Mutations in a minibinder against an Actinomycetospora ankyrin repeat protein

The target is an ankyrin repeat domain-containing protein from Actinomycetospora.

Target sequence: MGDVEDAVTARDVVVGLVDAASRGLDDAVTALLHVSPSPGWDEVDLAFWSACRGGHLSTVEILFRHGAQLNRCQHHLGQTPLDAAIASGDEDLVRWLRVRGGSTAAGLRRP

Starting binder sequence: SDEARRRRLEELERELEEAHREFVRVFKSLLERYGAADLEAIGADPELRRAARRIIRILRAIMEVEQ

Folding the sequences together gives this model.
Amino acid sequence: MGDVEDAVTARDVVVGLVDAASRGLDDAVTALLHVSPSPGWDEVDLAFWSACRGGHLSTVEILFRHGAQLNRCQHHLGQTPLDAAIASGDEDLVRWLRVRGGSTAAGLRRP
Amino acid sequence: SDEARRRRLEELERELEEAHREFVRVFKSLLERYGAADLEAIGADPELRRAARRIIRILRAIMEVEQ
Repeated sequence: MGDVEDAVTARDVVVGLVDAASRGLDDAVTALLHVSPSPGWDEVDLAFWSACRGGHLSTVEILFRHGAQLNRCQHHLGQTPLDAAIASGDEDLVRWLRVRGGSTAAGLRRP
Repeated sequence: SDEARRRRLEELERELEEAHREFVRVFKSLLERYGAADLEAIGADPELRRAARRIIRILRAIMEVEQ
């Protein structure tokens, strides 16, 4: 007897991924990126932002290798990953992003 | 009460940590068995999806208590 209510949904995977990224749980993030249904590009970008907000450089690297966009702005917050990293106070993460072309939202708008 | 809520959240956070450990354990076991080239088969594995579902249920419970 199939019980559709017990299935893992795409929304469930996103909630789990974003939470694990915010906590810096590298191995859980890696596993969640591959569980079916897998997260889409927007969800990977949200997790990347969340890892930056948490100051979790190793998690940020995992998500970047998985294809997270370095300068994707989170609409509701008006913040790029670099903005989030600055707010986290993690100087190594800020440097890591800047070396790779990360910009603040304000910086992307300036000529 | 605030004490009861705080105690419940601590219990749920402990359960979440355990659920993460089990989920990672299952994933690593599947990687060893299938190899990294078979990530689609690994991601579809019923045991892995069940472990992921446990994480999600605990996260929902945490959000409800914090409400």

All structures and binding effects described here are predicted by computation, and none is measured in the laboratory.

1. As a result of mutating binder Leu59 to Met and Arg60 to Lys, predicted affinity falls sharply relative to the parent, the best design so far and here the starting one. In helix 3, Met59 keeps the leucine's contacts with target Val15 and Asp19, while Lys60 only grazes target Asp12, with which the arginine forms a salt bridge. The mutations come together, so neither can be assigned the loss.

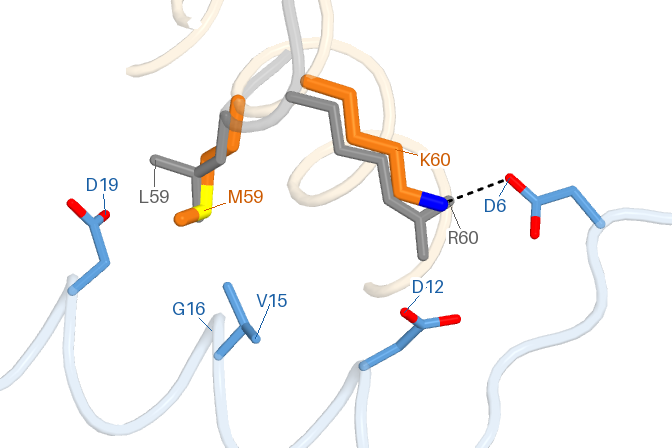
Leu59 to Met and Arg60 to Lys near target Asp12, Val15 and Asp19, with old side chains gray, new ones orange and target residues blue. Throughout, dashed lines are the polar contacts of just the one model drawn; a bond that most other predictions lack is treated as absent in the text.

2. The Arg49 to Tyr variant is predicted to bind far less avidly than the parent. From helix 3, Arg49 hydrogen bonds to the backbone of Ser36 in a target loop; with tyrosine, no reliable binding geometry emerges. A rigid ring is probably a poor substitute for a flexible, positively charged donor.

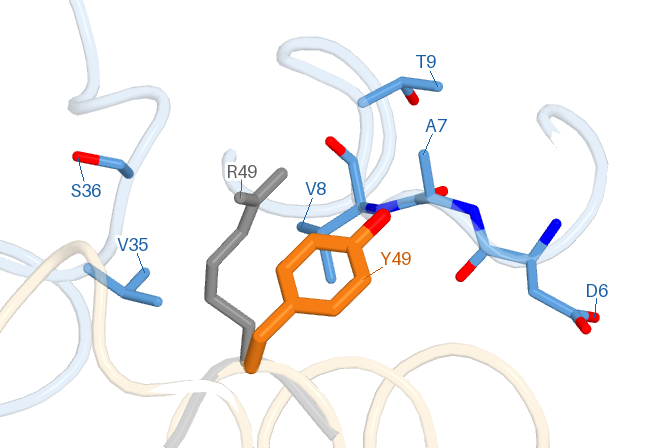
Arg49 to Tyr, laid onto the parent's pose, near target Val8, Val35 and Ser36.

3. Ala52 to Asp counts as a heavy loss for predicted binding. The alanine, in helix 3, makes only glancing contact with target Val35, and the variant cannot be placed on the target with confidence. A carboxylate beside a hydrophobic side chain would give up water without gaining a partner, which may explain the cost.

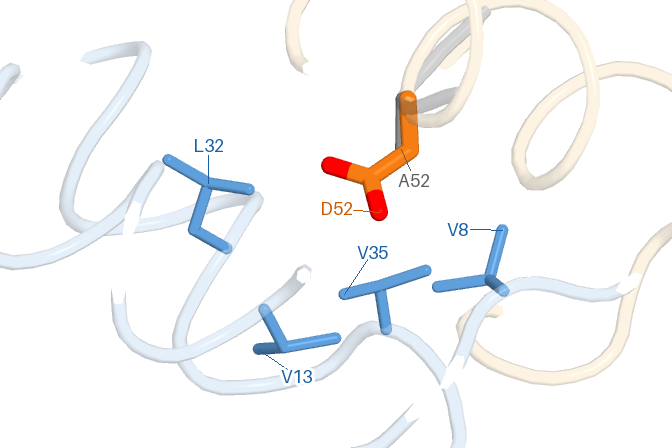
Ala52 to Asp, overlaid on the parent's pose, near target Val8, Val13, Leu32 and Val35.

4. When introduced into helix 1, Glu13 to Arg severely impairs predicted binding. The glutamate forms a salt bridge with target Arg23, whereas the variant has no dependable docked structure. Reversing the charge presumably turns an attraction into a repulsion.

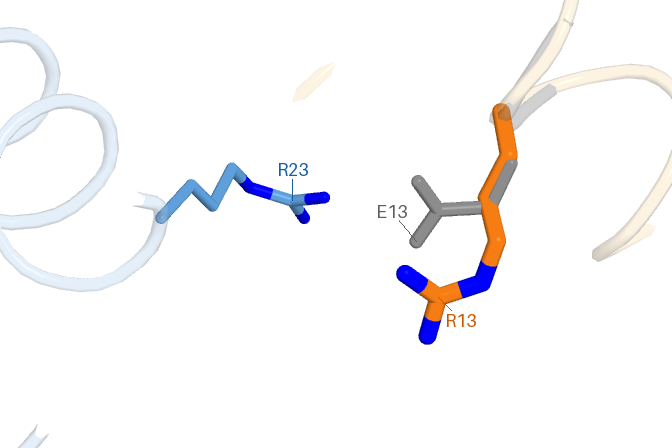
Glu13 to Arg, superimposed on the parent's pose, beside target Arg23.

5. With Lys28 to Asn and Leu48 to Glu, the variant is expected to bind much more weakly than the parent. Lys28 in helix 1 pairs with target Asp27, and Leu48 in helix 3 rests against target Val35. The variant's position is uncertain. One mutation removes a complementary charge and the other puts a charge at a hydrophobic contact, so either could be responsible.

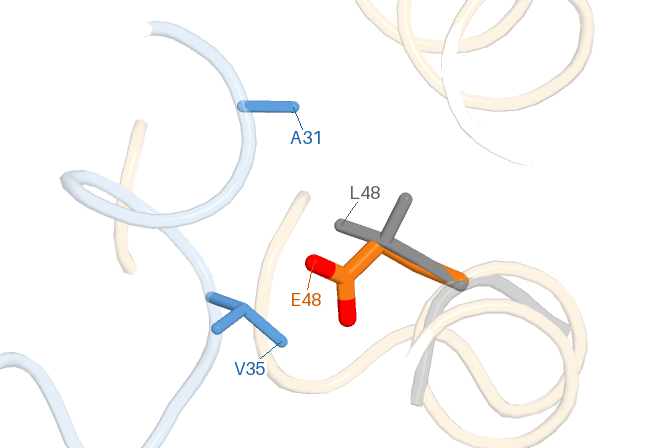
Leu48 to Glu, laid onto the parent's pose, near target Ala31 and Val35.

6. The computed affinity conferred by Val24 to Phe trails that of the parent by a wide margin. Val24 in helix 1 fits against Asp27 and Ala28 of a target helix, and the phenylalanine variant finds no convincing fit. The space between these helices may be too small for a ring.

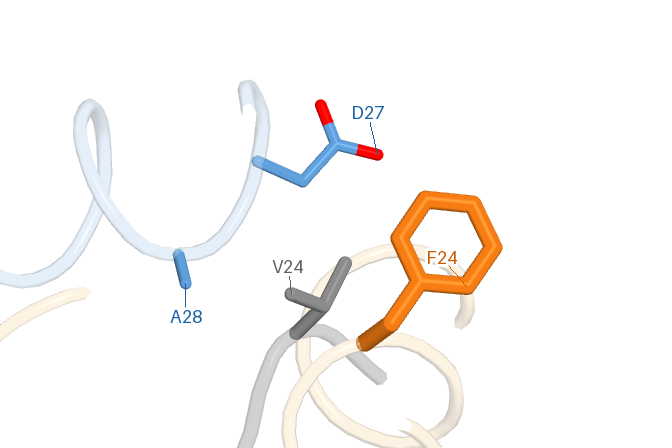
Val24 to Phe beside target Asp27 and Ala28.

7. As a result of Leu16 to Asp and Arg53 to Asp, predicted affinity drops steeply. Leu16 in helix 1 brushes target Asp19 and Arg23, and Arg53 in helix 3 lies against target Asp6. No trustworthy complex is obtained for the variant. Both new carboxylates would sit near target aspartates, so repulsion is plausible at either site.

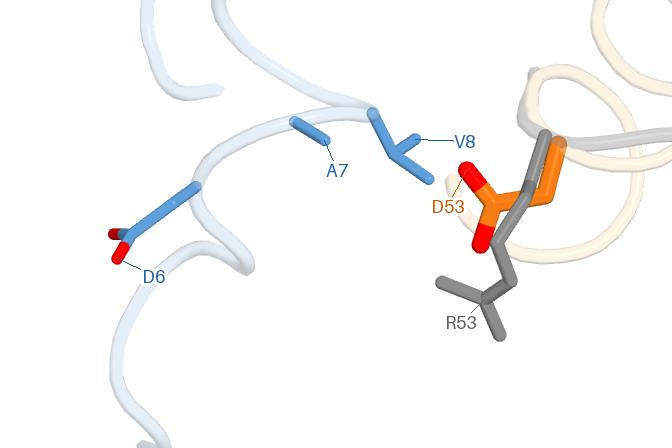
Arg53 to Asp near target Asp6, Ala7 and Val8.

8. The variant combining Arg53 to Lys and Leu59 to Ile is predicted to bind more avidly than the parent. Where the arginine lies against target Asp6, Lys53 hydrogen bonds to the backbone of target Ala7 and meets Asp12, forming a salt bridge. Ile59 retains the contacts with target Val15 and Asp19. The lysine's new bonds offer an explanation, but the isoleucine's shape may also contribute. Both mutations pass into the new parent.

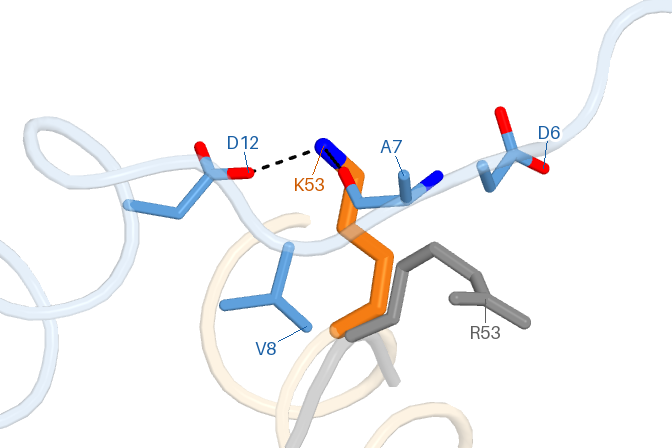
Arg53 to Lys near target Asp6, Ala7, Val8 and Asp12.

9. The pair Glu13 to Gln and Val24 to Ser rates as a major setback for predicted binding, and the variant's binding mode is unresolved. Neutral glutamine cannot keep the salt bridge to target Arg23, and serine offers less nonpolar surface than valine to target Asp27 and Ala28. Both changes could matter, and their effects cannot be separated.

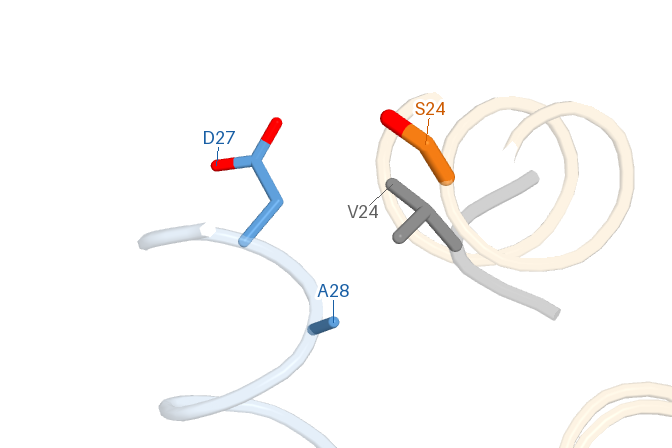
Val24 to Ser beside target Asp27 and Ala28.

10. When introduced into this binder, Arg49 to Glu greatly weakens predicted binding. In the current parent, the arginine leans on target Val8 as well as bonding to the Ser36 backbone; the variant has no well-defined placement. A glutamate side chain cannot donate that hydrogen bond, and its charge probably suits this acidic target poorly.

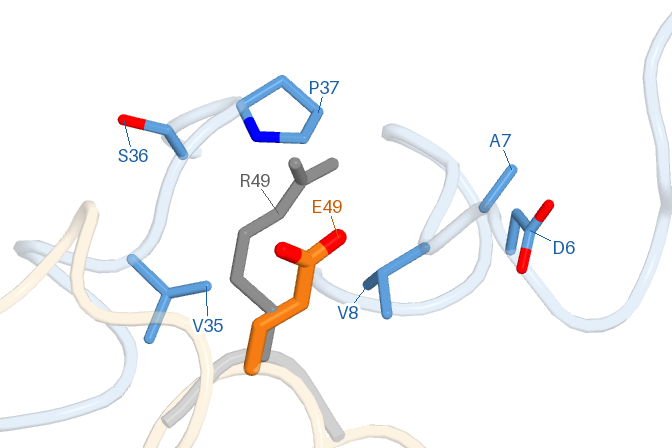
Arg49 to Glu near target Asp6, Val8, Val35 and Ser36.

11. Tried again in the current parent, Arg49 to Tyr gives a variant expected to bind far more weakly. The arginine's contacts with target Val8 and Ser36 give way to an uncertain complex. The changes at binder positions 53 and 59 evidently do not make the ring acceptable.

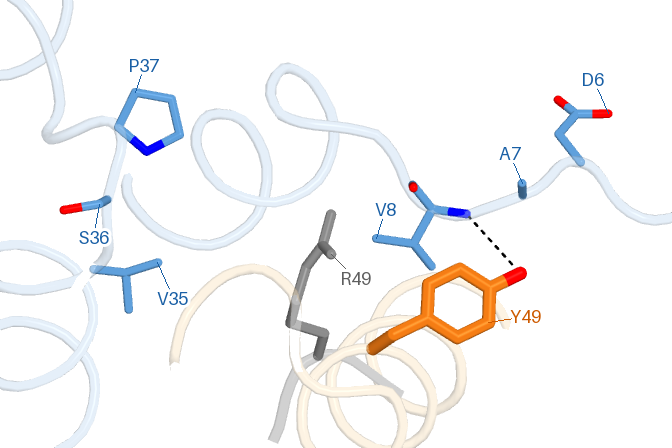
Arg49 to Tyr near target Val8, Val35, Ser36 and Pro37.

12. The computed affinity conferred by Ile55 to Val exceeds that of the parent. Neither side chain at this helix 3 position touches the target consistently, so the contacts do not explain the gain. Removing a methyl group might subtly alter how the binder's own helices settle together. Val55 is carried forward.

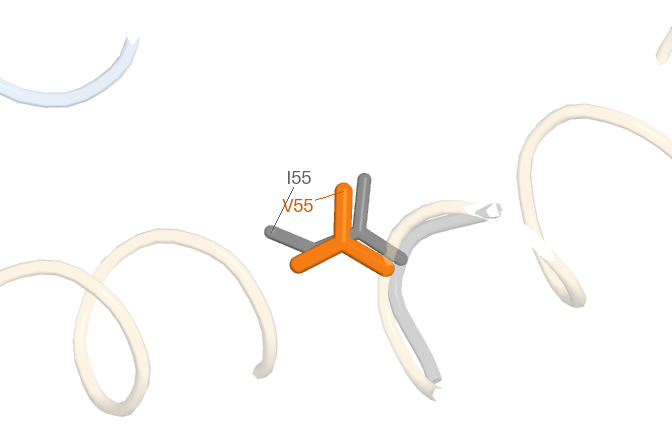
Ile55 to Val, with no target residue close enough to be drawn.

13. As a result of Val24 to Ile, predicted affinity decreases greatly. Isoleucine meets the same target residues as valine, Asp27 and Ala28, so no lost contact accounts for the drop. Taken with the phenylalanine variant, this suggests a closely fitted site where even an extra methyl group is unwelcome.

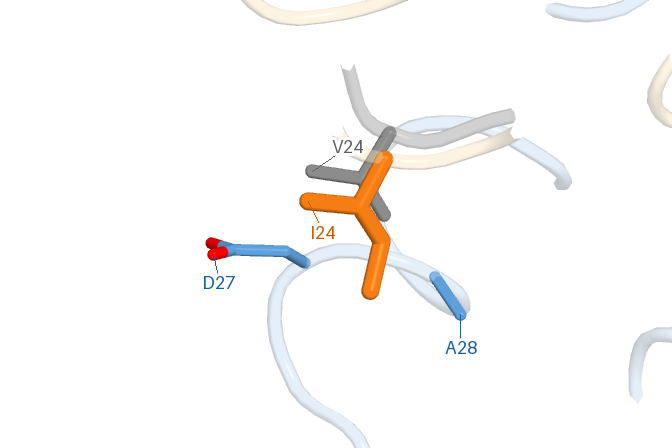
Val24 to Ile beside target Asp27 and Ala28.

14. The Leu16 to Gln variant is expected to bind much less avidly than the parent, and its orientation on the target is unclear. The leucine only skims target Asp19 and Arg23, which hardly explains so large an effect. It may instead support the binder's hydrophobic core, a role that polar glutamine, like the earlier aspartate, would fill badly.

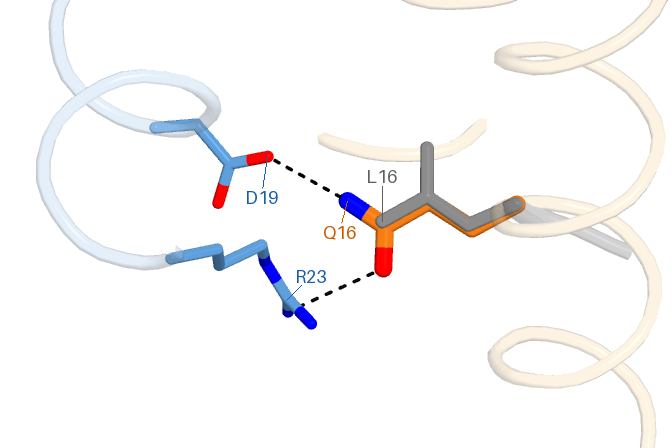
Leu16 to Gln near target Asp19 and Arg23.

15. Together, Arg49 to Trp and Arg57 to His amount to a large loss in predicted binding. In the parent, Arg49 engages target Val8 and Ser36, while Arg57, also in helix 3, forms a salt bridge with target Asp6. The variant yields no credible docking. Tryptophan recalls the poorly tolerated tyrosine, but mostly neutral histidine would also weaken a charge pair, so the cause remains open.

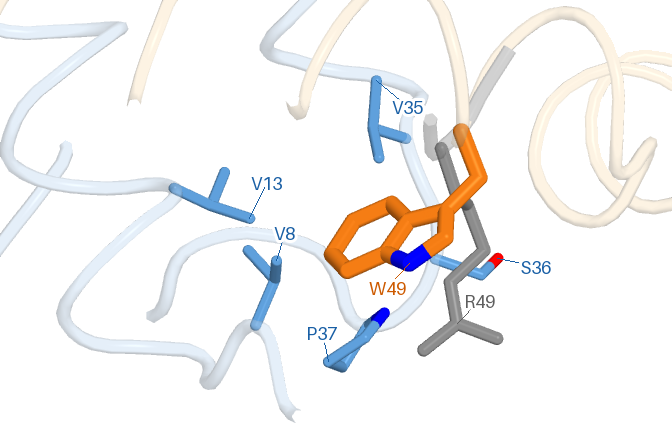
Arg49 to Trp near target Val8, Val13, Val35 and Ser36.

16. When introduced into helix 1, His20 to Tyr improves predicted binding. Histidine rests against target Leu25 alone. Tyrosine keeps that contact, extends over target Ala20 and Ala28, and hydrogen bonds to Asp19 and the Ala20 backbone; binder Lys28 also gains packing against target Asp27. The longer side chain seems to suit a site that offers nonpolar surface for a ring and polar partners for a hydroxyl. Tyr20 joins the parent.

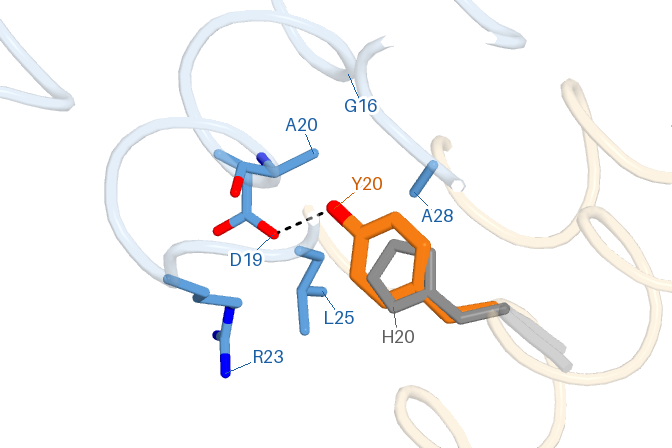
His20 to Tyr among target Asp19, Ala20, Leu25 and Ala28.

17. Set against the parent, the Arg60 to Asn variant is expected to bind about equally well. The salt bridge to target Asp12 is replaced by a faint contact with Val15, and binder Arg57 loses the hydrogen bond it makes in this parent to the backbone of target Glu5. The bridge appears dispensable here, perhaps because Lys53 also pairs with Asp12. The parent keeps Arg60.

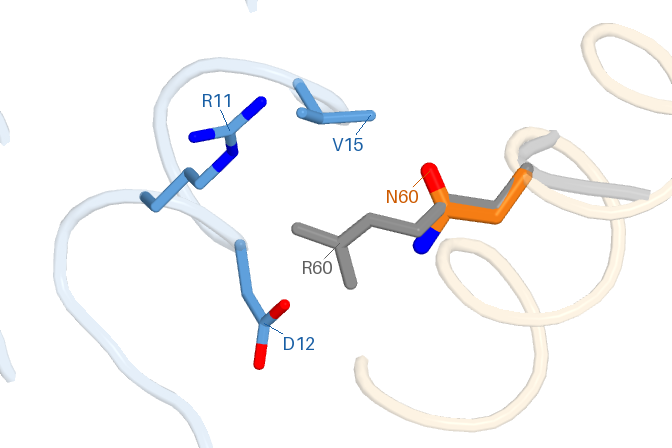
Arg60 to Asn near target Arg11, Asp12 and Val15.

18. The computed affinity conferred by Arg50 to Val roughly equals that of the parent. Arg50 in helix 3 lies against target Asp6, whereas valine makes no lasting contact, and the bond from binder Arg57 to target Glu5 again disappears. These interactions near the target's N terminus apparently add little. The mutation is not retained.

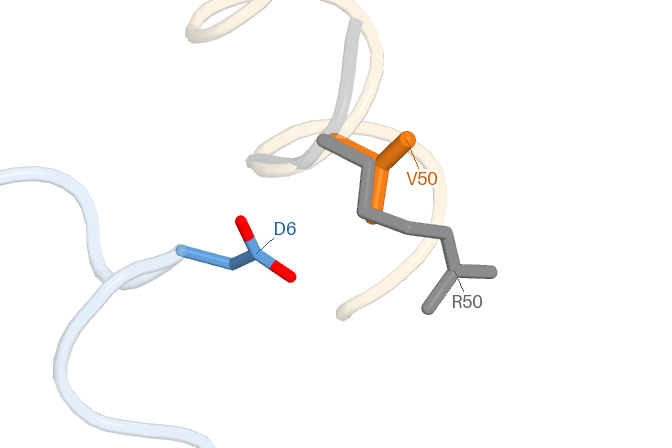
Arg50 to Val near target Asp6.

19. With Arg49 changed to Lys, predicted affinity holds. Lysine preserves both the packing against target Val8 and the hydrogen bond to the Ser36 backbone. Set beside the tyrosine, glutamate and tryptophan variants, this suggests that the site needs a long, flexible, positive donor, and that either basic residue will serve. The parent stays unchanged.

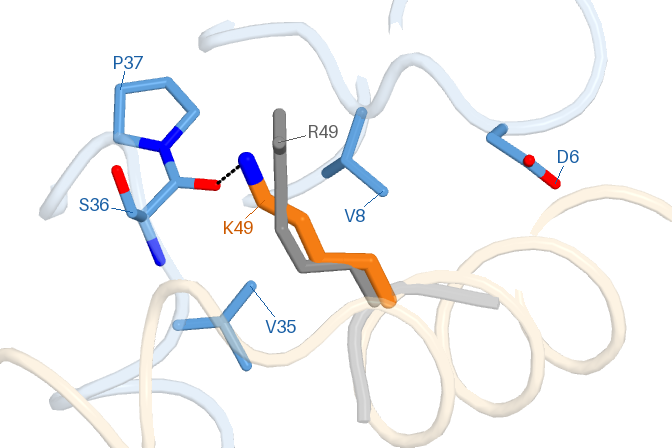
Arg49 to Lys near target Val8, Val35 and Ser36.

The best design overall is variant 16, which carries His20 to Tyr, Arg53 to Lys, Ile55 to Val and Leu59 to Ile. Its interface is modelled with confidence, and it is predicted to bind far better than the starting design.

Final binder sequence: SDEARRRRLEELERELEEAYREFVRVFKSLLERYGAADLEAIGADPELRRAAKRVIRIIRAIMEVEQ

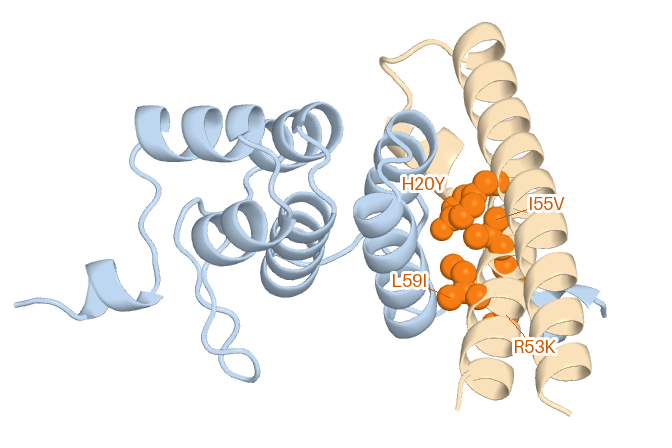
The final complex, with the target pale blue, the binder pale orange and side chains that differ from the start as orange spheres.

Along binder helix 1, the predictions favor an acid at position 13 opposite target Arg23, a leucine at 16, and a tyrosine at 20 that spans the patch from target Asp19 to Ala28. Position 24 is best left as valine, since both larger replacements tried are costly. Lys28 complements target Asp27, though it is never varied alone. Also part of the modelled interface, but untested, are Phe23 and Phe27 against the target helix around Ala31, Leu39 against target His34, and the backbone bond from Gly43 to target Ser36.

Along helix 3, the predictions favor nonpolar residues facing the target's valines: Leu48 and Ala52 near Val35, and Ile56 and Ile59 near Val15. Of these, only position 52 is varied alone. Position 49 calls for arginine or lysine to reach the Ser36 backbone. Lys53, bonded to target Ala7 and Asp12, is favored in combination with Ile59, and Val55 helps without steady target contact. Positions 50 and 60 each tolerate a neutral replacement.

The changes to avoid, on these predictions, are a positive charge at 13, polar residues at 16, extra bulk at 24, a ring or an acid at 49, and new carboxylates facing the target's valines or aspartates.